# Fitting a minibinder to the surface of TsaE

The surface we are looking at was built mostly from loops, with exposed aromatic side chains set among charged and polar groups. It belonged to TsaE, a tRNA threonylcarbamoyladenosine biosynthesis protein from Pseudogracilibacillus, and a 91-residue helical minibinder lay across it. Every structure and every effect on binding here was computed, and none was measured.

The target sequence: MVFQITTNNEDETKQLAFVLGKLLRRGDVLTLEGDLGAGKTTFTKGIAKGLGIKRNVTSPTFTILKQYEGTMPLYHIDAYRLEHSEEDIGFDEFIYGDGVTIIEWPMFIREYLPENIMKITIQFVEETKRTIKLELDMEREEQVQQAFEAMKEDE

The starting binder: HNSHGVEGLSKKQRIELYASILENLQDLLKDAEDDKEIQSEMDAFFKRFAGESEDFREMAETYQKNKKKDVREATEDIIAMMKKLLAEAKQ

Co-folded model of the target and the binder:
């Protein structure tokens, strides 16, 4: 069953990502895909906040990799055109490492990814509304849903 | 080898790439502390992307010529070129 949440604005998208970030564990690998302008950076900023990262989080599109320190390390990778093995920047070090890894453009390194990764897809609906598909394990999906609903009720 | 730059992307992927690059360029100008940071990030950008198409190669050459006078203005010129590329990709 596909777990989907509709968010009505940027703040809700960030709140959902914040909830997910608080539930992440060392070694978790997430792929992040989405439509043009769908909010991938907003989602990543939410995860980073959930990990207690205080620094501004920016896209690794130019640098390939950015690293942050929170409750655990966050490795943010842009995998565009990295299917070429000679430019391997040591993905295994991050994927099988001690932190959380977020991968954009994952189709370029799909064959190097483990099968049990988390997949996040952000789809544009309209204006500020998004559909966010979360392919996690069943336990995490339930925890994210419950925490997100509880957070919205406290507003 | 030389055939798989942005021409190897689907239309959707090309739009997504150009939009991402444009957003990153705009954020760089907004958030950079000084011109040194801008130069460093722009060097990384062209190291990664100048070979992706003739358009990107031309942007790299334009940037190299113009940054000697004003790196922020040179970066704004690249932003304008990326907006044009993005608009063309959407058609």

The binder's first helix covered the target's Leu36 and Trp105, its second reached Asp78 and Arg81, and both met Phe62 and Tyr80. Each variant was built on, and compared with, the best design so far, which I'll call the working design.

## 1. Arg48Val

With Arg48Val, predicted binding went down sharply. From the binder's second helix, arginine had hydrogen-bonded to the target's backbone at Thr61, Asp78 and Tyr80, rested against Ile64 and formed a salt bridge with Asp78. Valine had neither the reach nor the polar groups for that, which probably explained why no reliable complex emerged.

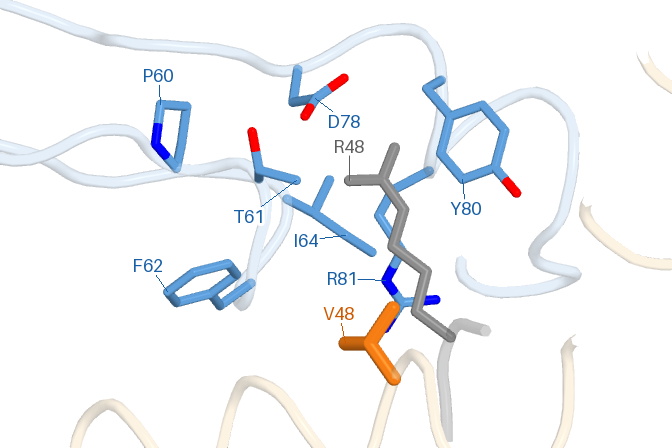
Arg48Val near the target's Thr61, Asp78 and Tyr80, with the old side chain gray, the new one orange and target residues blue. In every panel, a dashed line is a polar contact in that particular model; the discussion ignores those that don't recur across predictions.

## 2. Arg48Gln

Next came Arg48Gln, a large predicted regression from the starting binder. Glutamine could donate hydrogen bonds, yet the binder's placement was again uncertain. I took this to mean that the site needed arginine's length and charge as well as polarity.

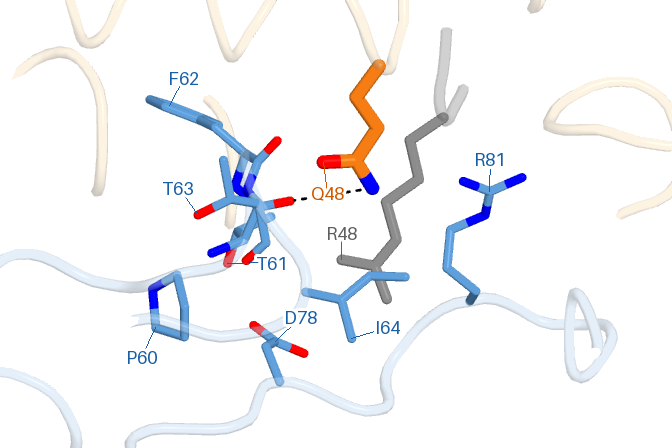
Arg48Gln beside the target's Thr61, Ile64 and Asp78.

## 3. Leu9Met/Leu25Val

Leu9Met/Leu25Val was predicted to destabilize the complex severely. Leu9, in the binder's opening loop, had leaned on the target's Tyr80, and Leu25, in the first helix, on Phe62. Both replacements were hydrophobic, but with no dependable arrangement to inspect, I could not tell which mattered or why.

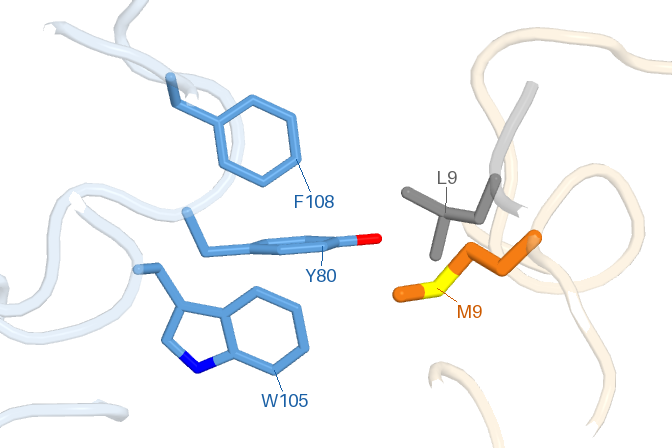
Leu9Met near the target's Tyr80, Trp105 and Phe108.

## 4. Glu52Phe

The predicted effect of Glu52Phe on binding was a steep reduction. This second-helix glutamate had lain against the target's Tyr80, hydrogen-bonded to it and paired with Arg81. Phenylalanine offered no such polar interactions, plausibly the reason the binder found no convincing position.

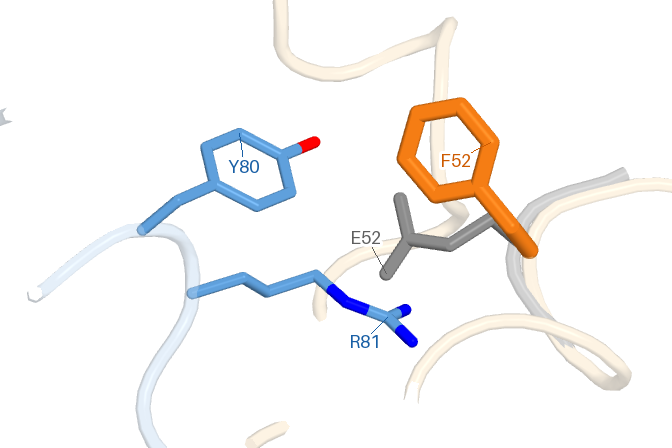
Glu52Phe beside the target's Tyr80 and Arg81.

## 5. Glu16Gln/Asn24Ala

If Glu16Gln/Asn24Ala were made, the prediction said, binding would probably be improved. Both swaps lay in the first helix. Glutamine kept the contact with the target's Trp105 while removing a negative charge near Asp35, presumably easing repulsion. Alanine still touched Phe62 but gave up asparagine's hydrogen bonds to Ser59 and Thr61.

Elsewhere, the binder's Gly5 gained a backbone hydrogen bond to the target's Arg81, its Asp31 paired with Lys45, and its Ser20 let go of Thr61. Neither swap could claim the gain alone, and both entered the working design.

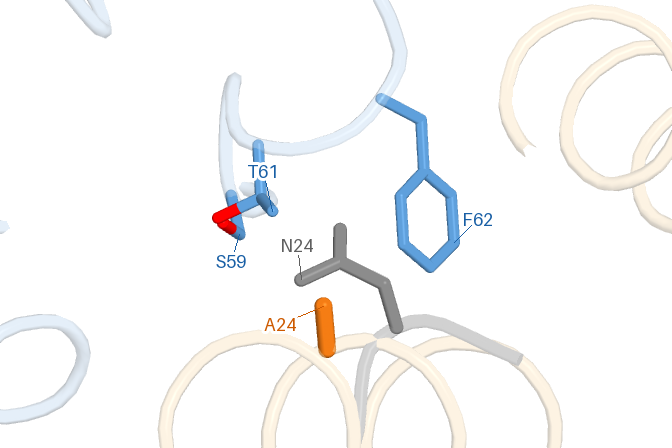
Asn24Ala beside the target's Ser59, Thr61 and Phe62.

## 6. Asp27Arg/Ala44Val

If I had to sum up the prediction for Asp27Arg/Ala44Val in a word, it would be worse. In the first helix, aspartate had grazed the target's Thr41, whereas arginine found no lasting partner. In the second, valine touched Thr63 as well as Phe62. The binder's Gln16 gained a hydrogen bond to the backbone of the target's Gly34, but its Asp31 and Glu41 lost their salt bridges to Lys45 and Lys66, perhaps the greater cost.

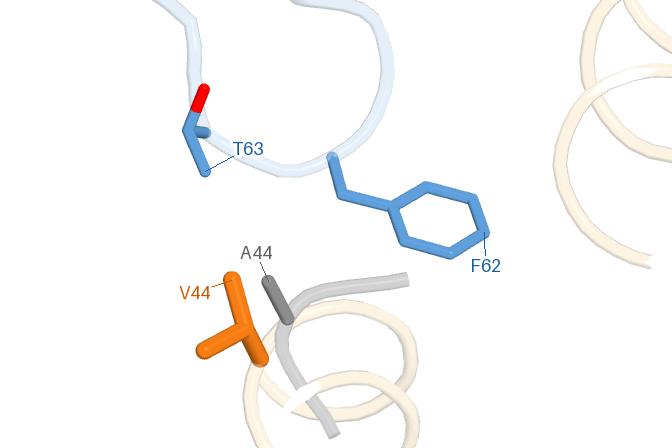
Ala44Val against the target's Phe62 and Thr63.

## 7. Glu52Ala/Leu86Glu

With Glu52Ala/Leu86Glu, modelled binding went down. Alanine touched the target's Leu82 but abandoned Tyr80. In the binder's fourth helix, Leu86 had nestled against the target's Leu36, which glutamate only brushed, as one might expect of a charge facing a greasy side chain. The binder's Gly5 also lost its bond to Arg81. Either swap could have contributed.

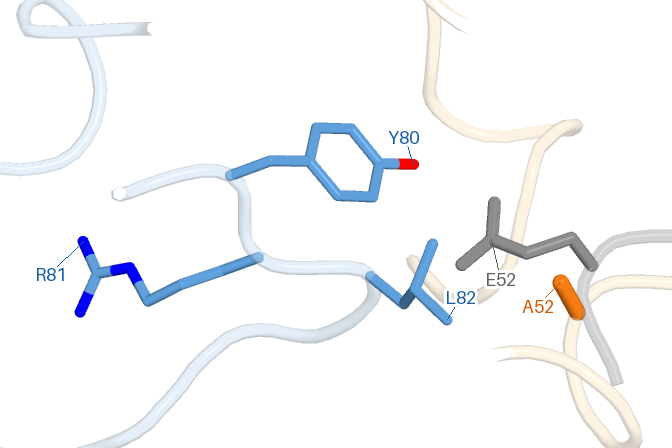
Glu52Ala near the target's Tyr80, Arg81 and Leu82.

## 8. Leu9Phe/Leu86Phe

Leu9Phe/Leu86Phe came out as a predicted regression from the working design. The new rings kept the leucines' contacts with the target's Tyr80 and Leu36, and the binder's Phe9 even reached Phe108. However, the bond from its Gly5 to Arg81 disappeared, so the extra bulk may have shifted the opening loop.

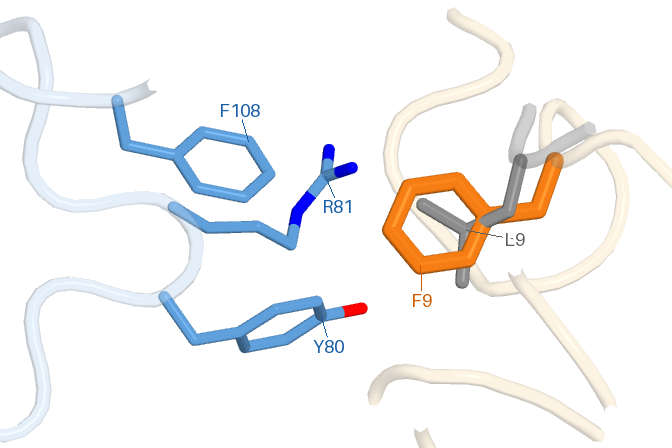
Leu9Phe near the target's Tyr80, Arg81 and Phe108.

## 9. Leu25Tyr/Glu52Ser

Leu25Tyr/Glu52Ser was expected to destabilize the complex. Tyrosine stayed on the target's Phe62, joined by the binder's Ile21. Serine, though, lost glutamate's hold on Tyr80, and the binder's Phe49 slipped off Thr61. Losing the Tyr80 hydrogen bond seemed a likely cause, although the swaps were not separated.

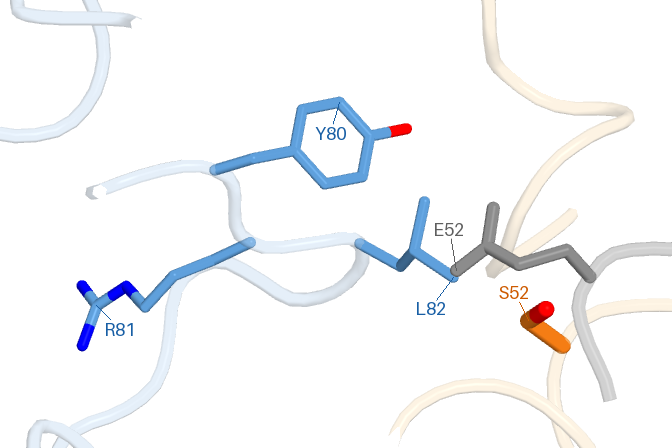
Glu52Ser near the target's Tyr80, Arg81 and Leu82.

## 10. Asp27Thr/Glu41Asp

The computed effect of Asp27Thr/Glu41Asp, judged against the working design, was a reduction in binding. Threonine skimmed the target's Lys45, Val57 and Thr58 in addition to Thr41. In the second helix, the shorter aspartate preserved the salt bridge to the target's Lys66. These contacts did not explain the decline.

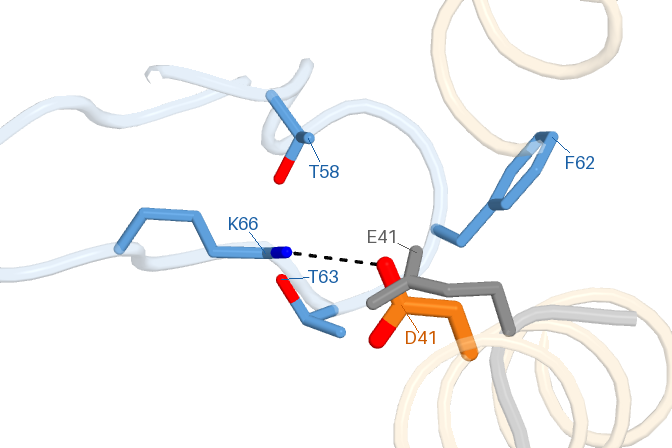
Glu41Asp near the target's Phe62, Thr63 and Lys66.

## 11. Ala19Tyr/Glu41Phe

Were Ala19Tyr/Glu41Phe made, binding would be expected to suffer badly. The first-helix alanine had sat against the target's Leu36, where tyrosine may not have fitted, and phenylalanine could not replace glutamate's salt bridge to Lys66. No trustworthy complex was modelled, so both explanations remained guesses.

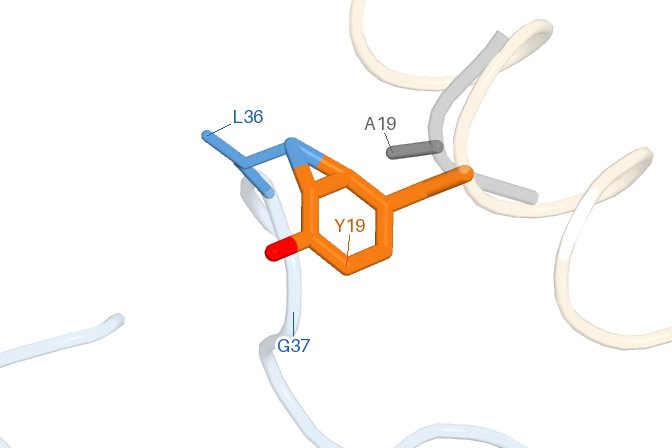
Ala19Tyr beside the target's Leu36 and Gly37.

## 12. Ser20Asp

In a word, the prediction for Ser20Asp was better, and by a wide margin. In the working design, this first-helix serine had hydrogen-bonded to the target's Lys40. Aspartate turned that into a salt bridge and added a hydrogen bond to Trp105. It also sat near the target's negative Asp78 and Glu104, but the new attractions apparently outweighed the repulsion. This swap was made alone, so the credit was clear, and it joined the working design.

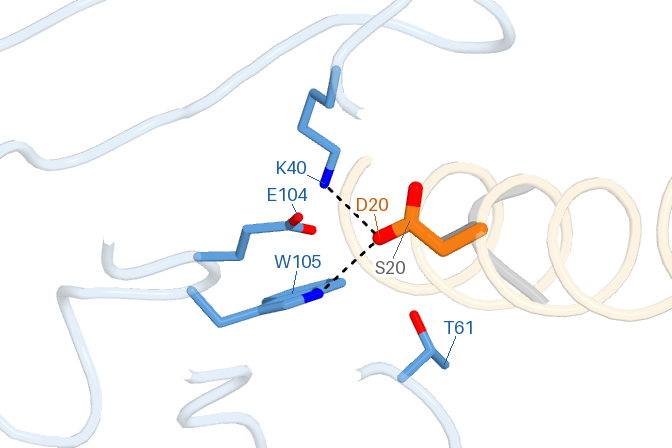
Ser20Asp among the target's Lys40, Glu104 and Trp105.

## 13. Leu25Ser/Phe46Ala

With Leu25Ser/Phe46Ala, predicted binding went up. Serine kept only a glancing contact with the target's Phe62, while position 46, in the second helix, had no persistent target contact before or after. The binder's Ile21 and Met42 now met Phe62, suggesting that the smaller side chains let the helices resettle around that ring. Both swaps were carried forward, their separate contributions unknown.

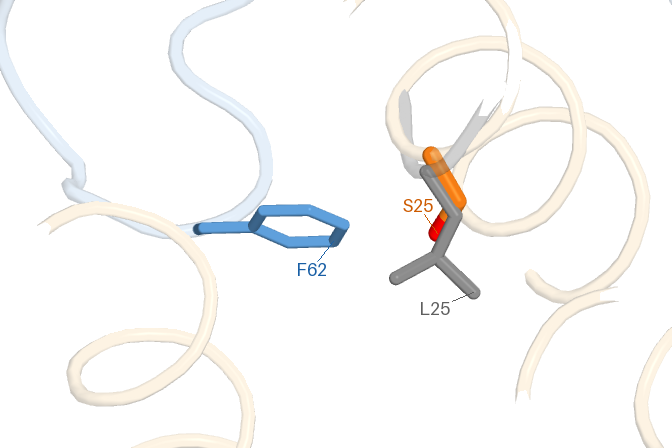
Leu25Ser beside the target's Phe62.

## 14. Ala24Ser/Arg48Leu

Ala24Ser/Arg48Leu was a large predicted regression from the working design. Serine restored hydrogen bonds to the target's Ser59 and Thr61, but leucine replaced arginine's whole network with a backbone hydrogen bond to Arg81. Contacts shifted around it: the binder's Phe49 moved from Thr61 to Arg81, Glu52 paired with Arg81, and Gly5 lost its bond there. Given the earlier single swaps at position 48, losing arginine was the likelier cause.

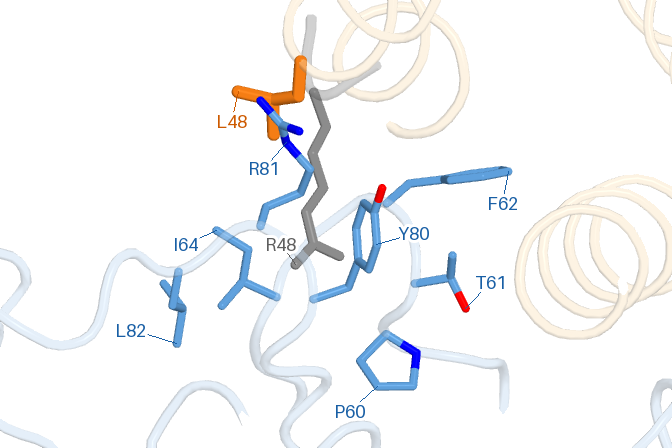
Arg48Leu near the target's Thr61, Ile64, Tyr80 and Arg81.

## 15. Leu9Arg/Glu52Lys

Leu9Arg/Glu52Lys was predicted to destabilize the complex greatly, and no credible arrangement emerged. Both original residues had rested on the target's Tyr80. Their replacements would have brought positive charges near the target's Arg81, so repulsion may have compounded the disruption around Tyr80.

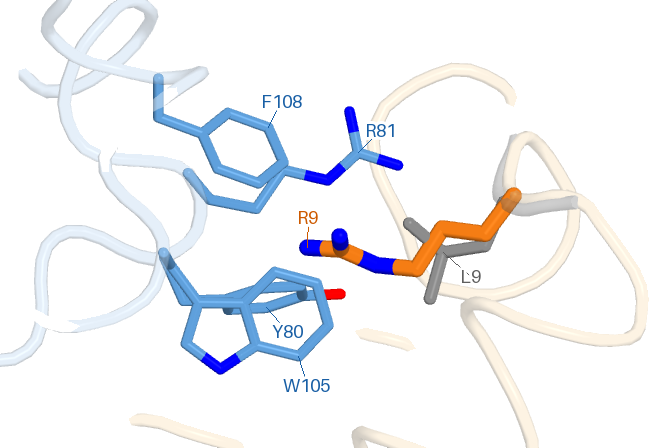
Leu9Arg near the target's Tyr80, Arg81 and Trp105, with the variant laid onto the earlier design's pose.

## What this surface asked for

The best design came from variant 13 and combined Glu16Gln/Ser20Asp/Asn24Ala/Leu25Ser/Phe46Ala. Its interface was modelled with confidence, and its predicted binding was far better than the starting binder's.

The final binder: HNSHGVEGLSKKQRIQLYADILEASQDLLKDAEDDKEIQSEMDAFAKRFAGESEDFREMAETYQKNKKKDVREATEDIIAMMKKLLAEAKQ

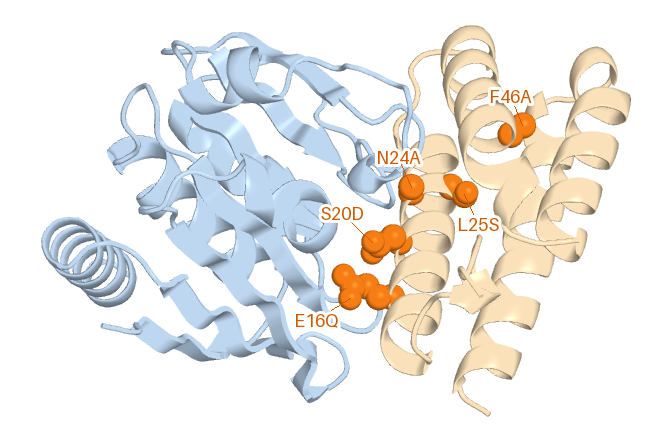
The whole final complex, with the target pale blue, the binder pale orange and side chains that differ from the start as orange spheres.

The predictions favored precisely placed charges on the binder: arginine at 48 for the target's Asp78 and nearby backbone, aspartate at 20 for Lys40 and Trp105, and glutamate at 52 for Tyr80. The binder's Asp31 and Glu41 added salt bridges to the target's Lys45 and Lys66.

Around these, the favored design covered the target's Tyr80 with Leu9, Leu17 and Phe49, and its Phe62 with Ile21, Met42 and Phe45, among others. On evidence from paired swaps only, the predictions also preferred a neutral residue at binder position 16 and small ones at 19, 24, 25 and 46.

What they argued against most clearly was replacing the binder's Arg48 or Glu52, with weaker warnings about changing Leu9 or Glu41. Added bulk was no reliable route either: every variant that introduced an aromatic ring was predicted to bind less well.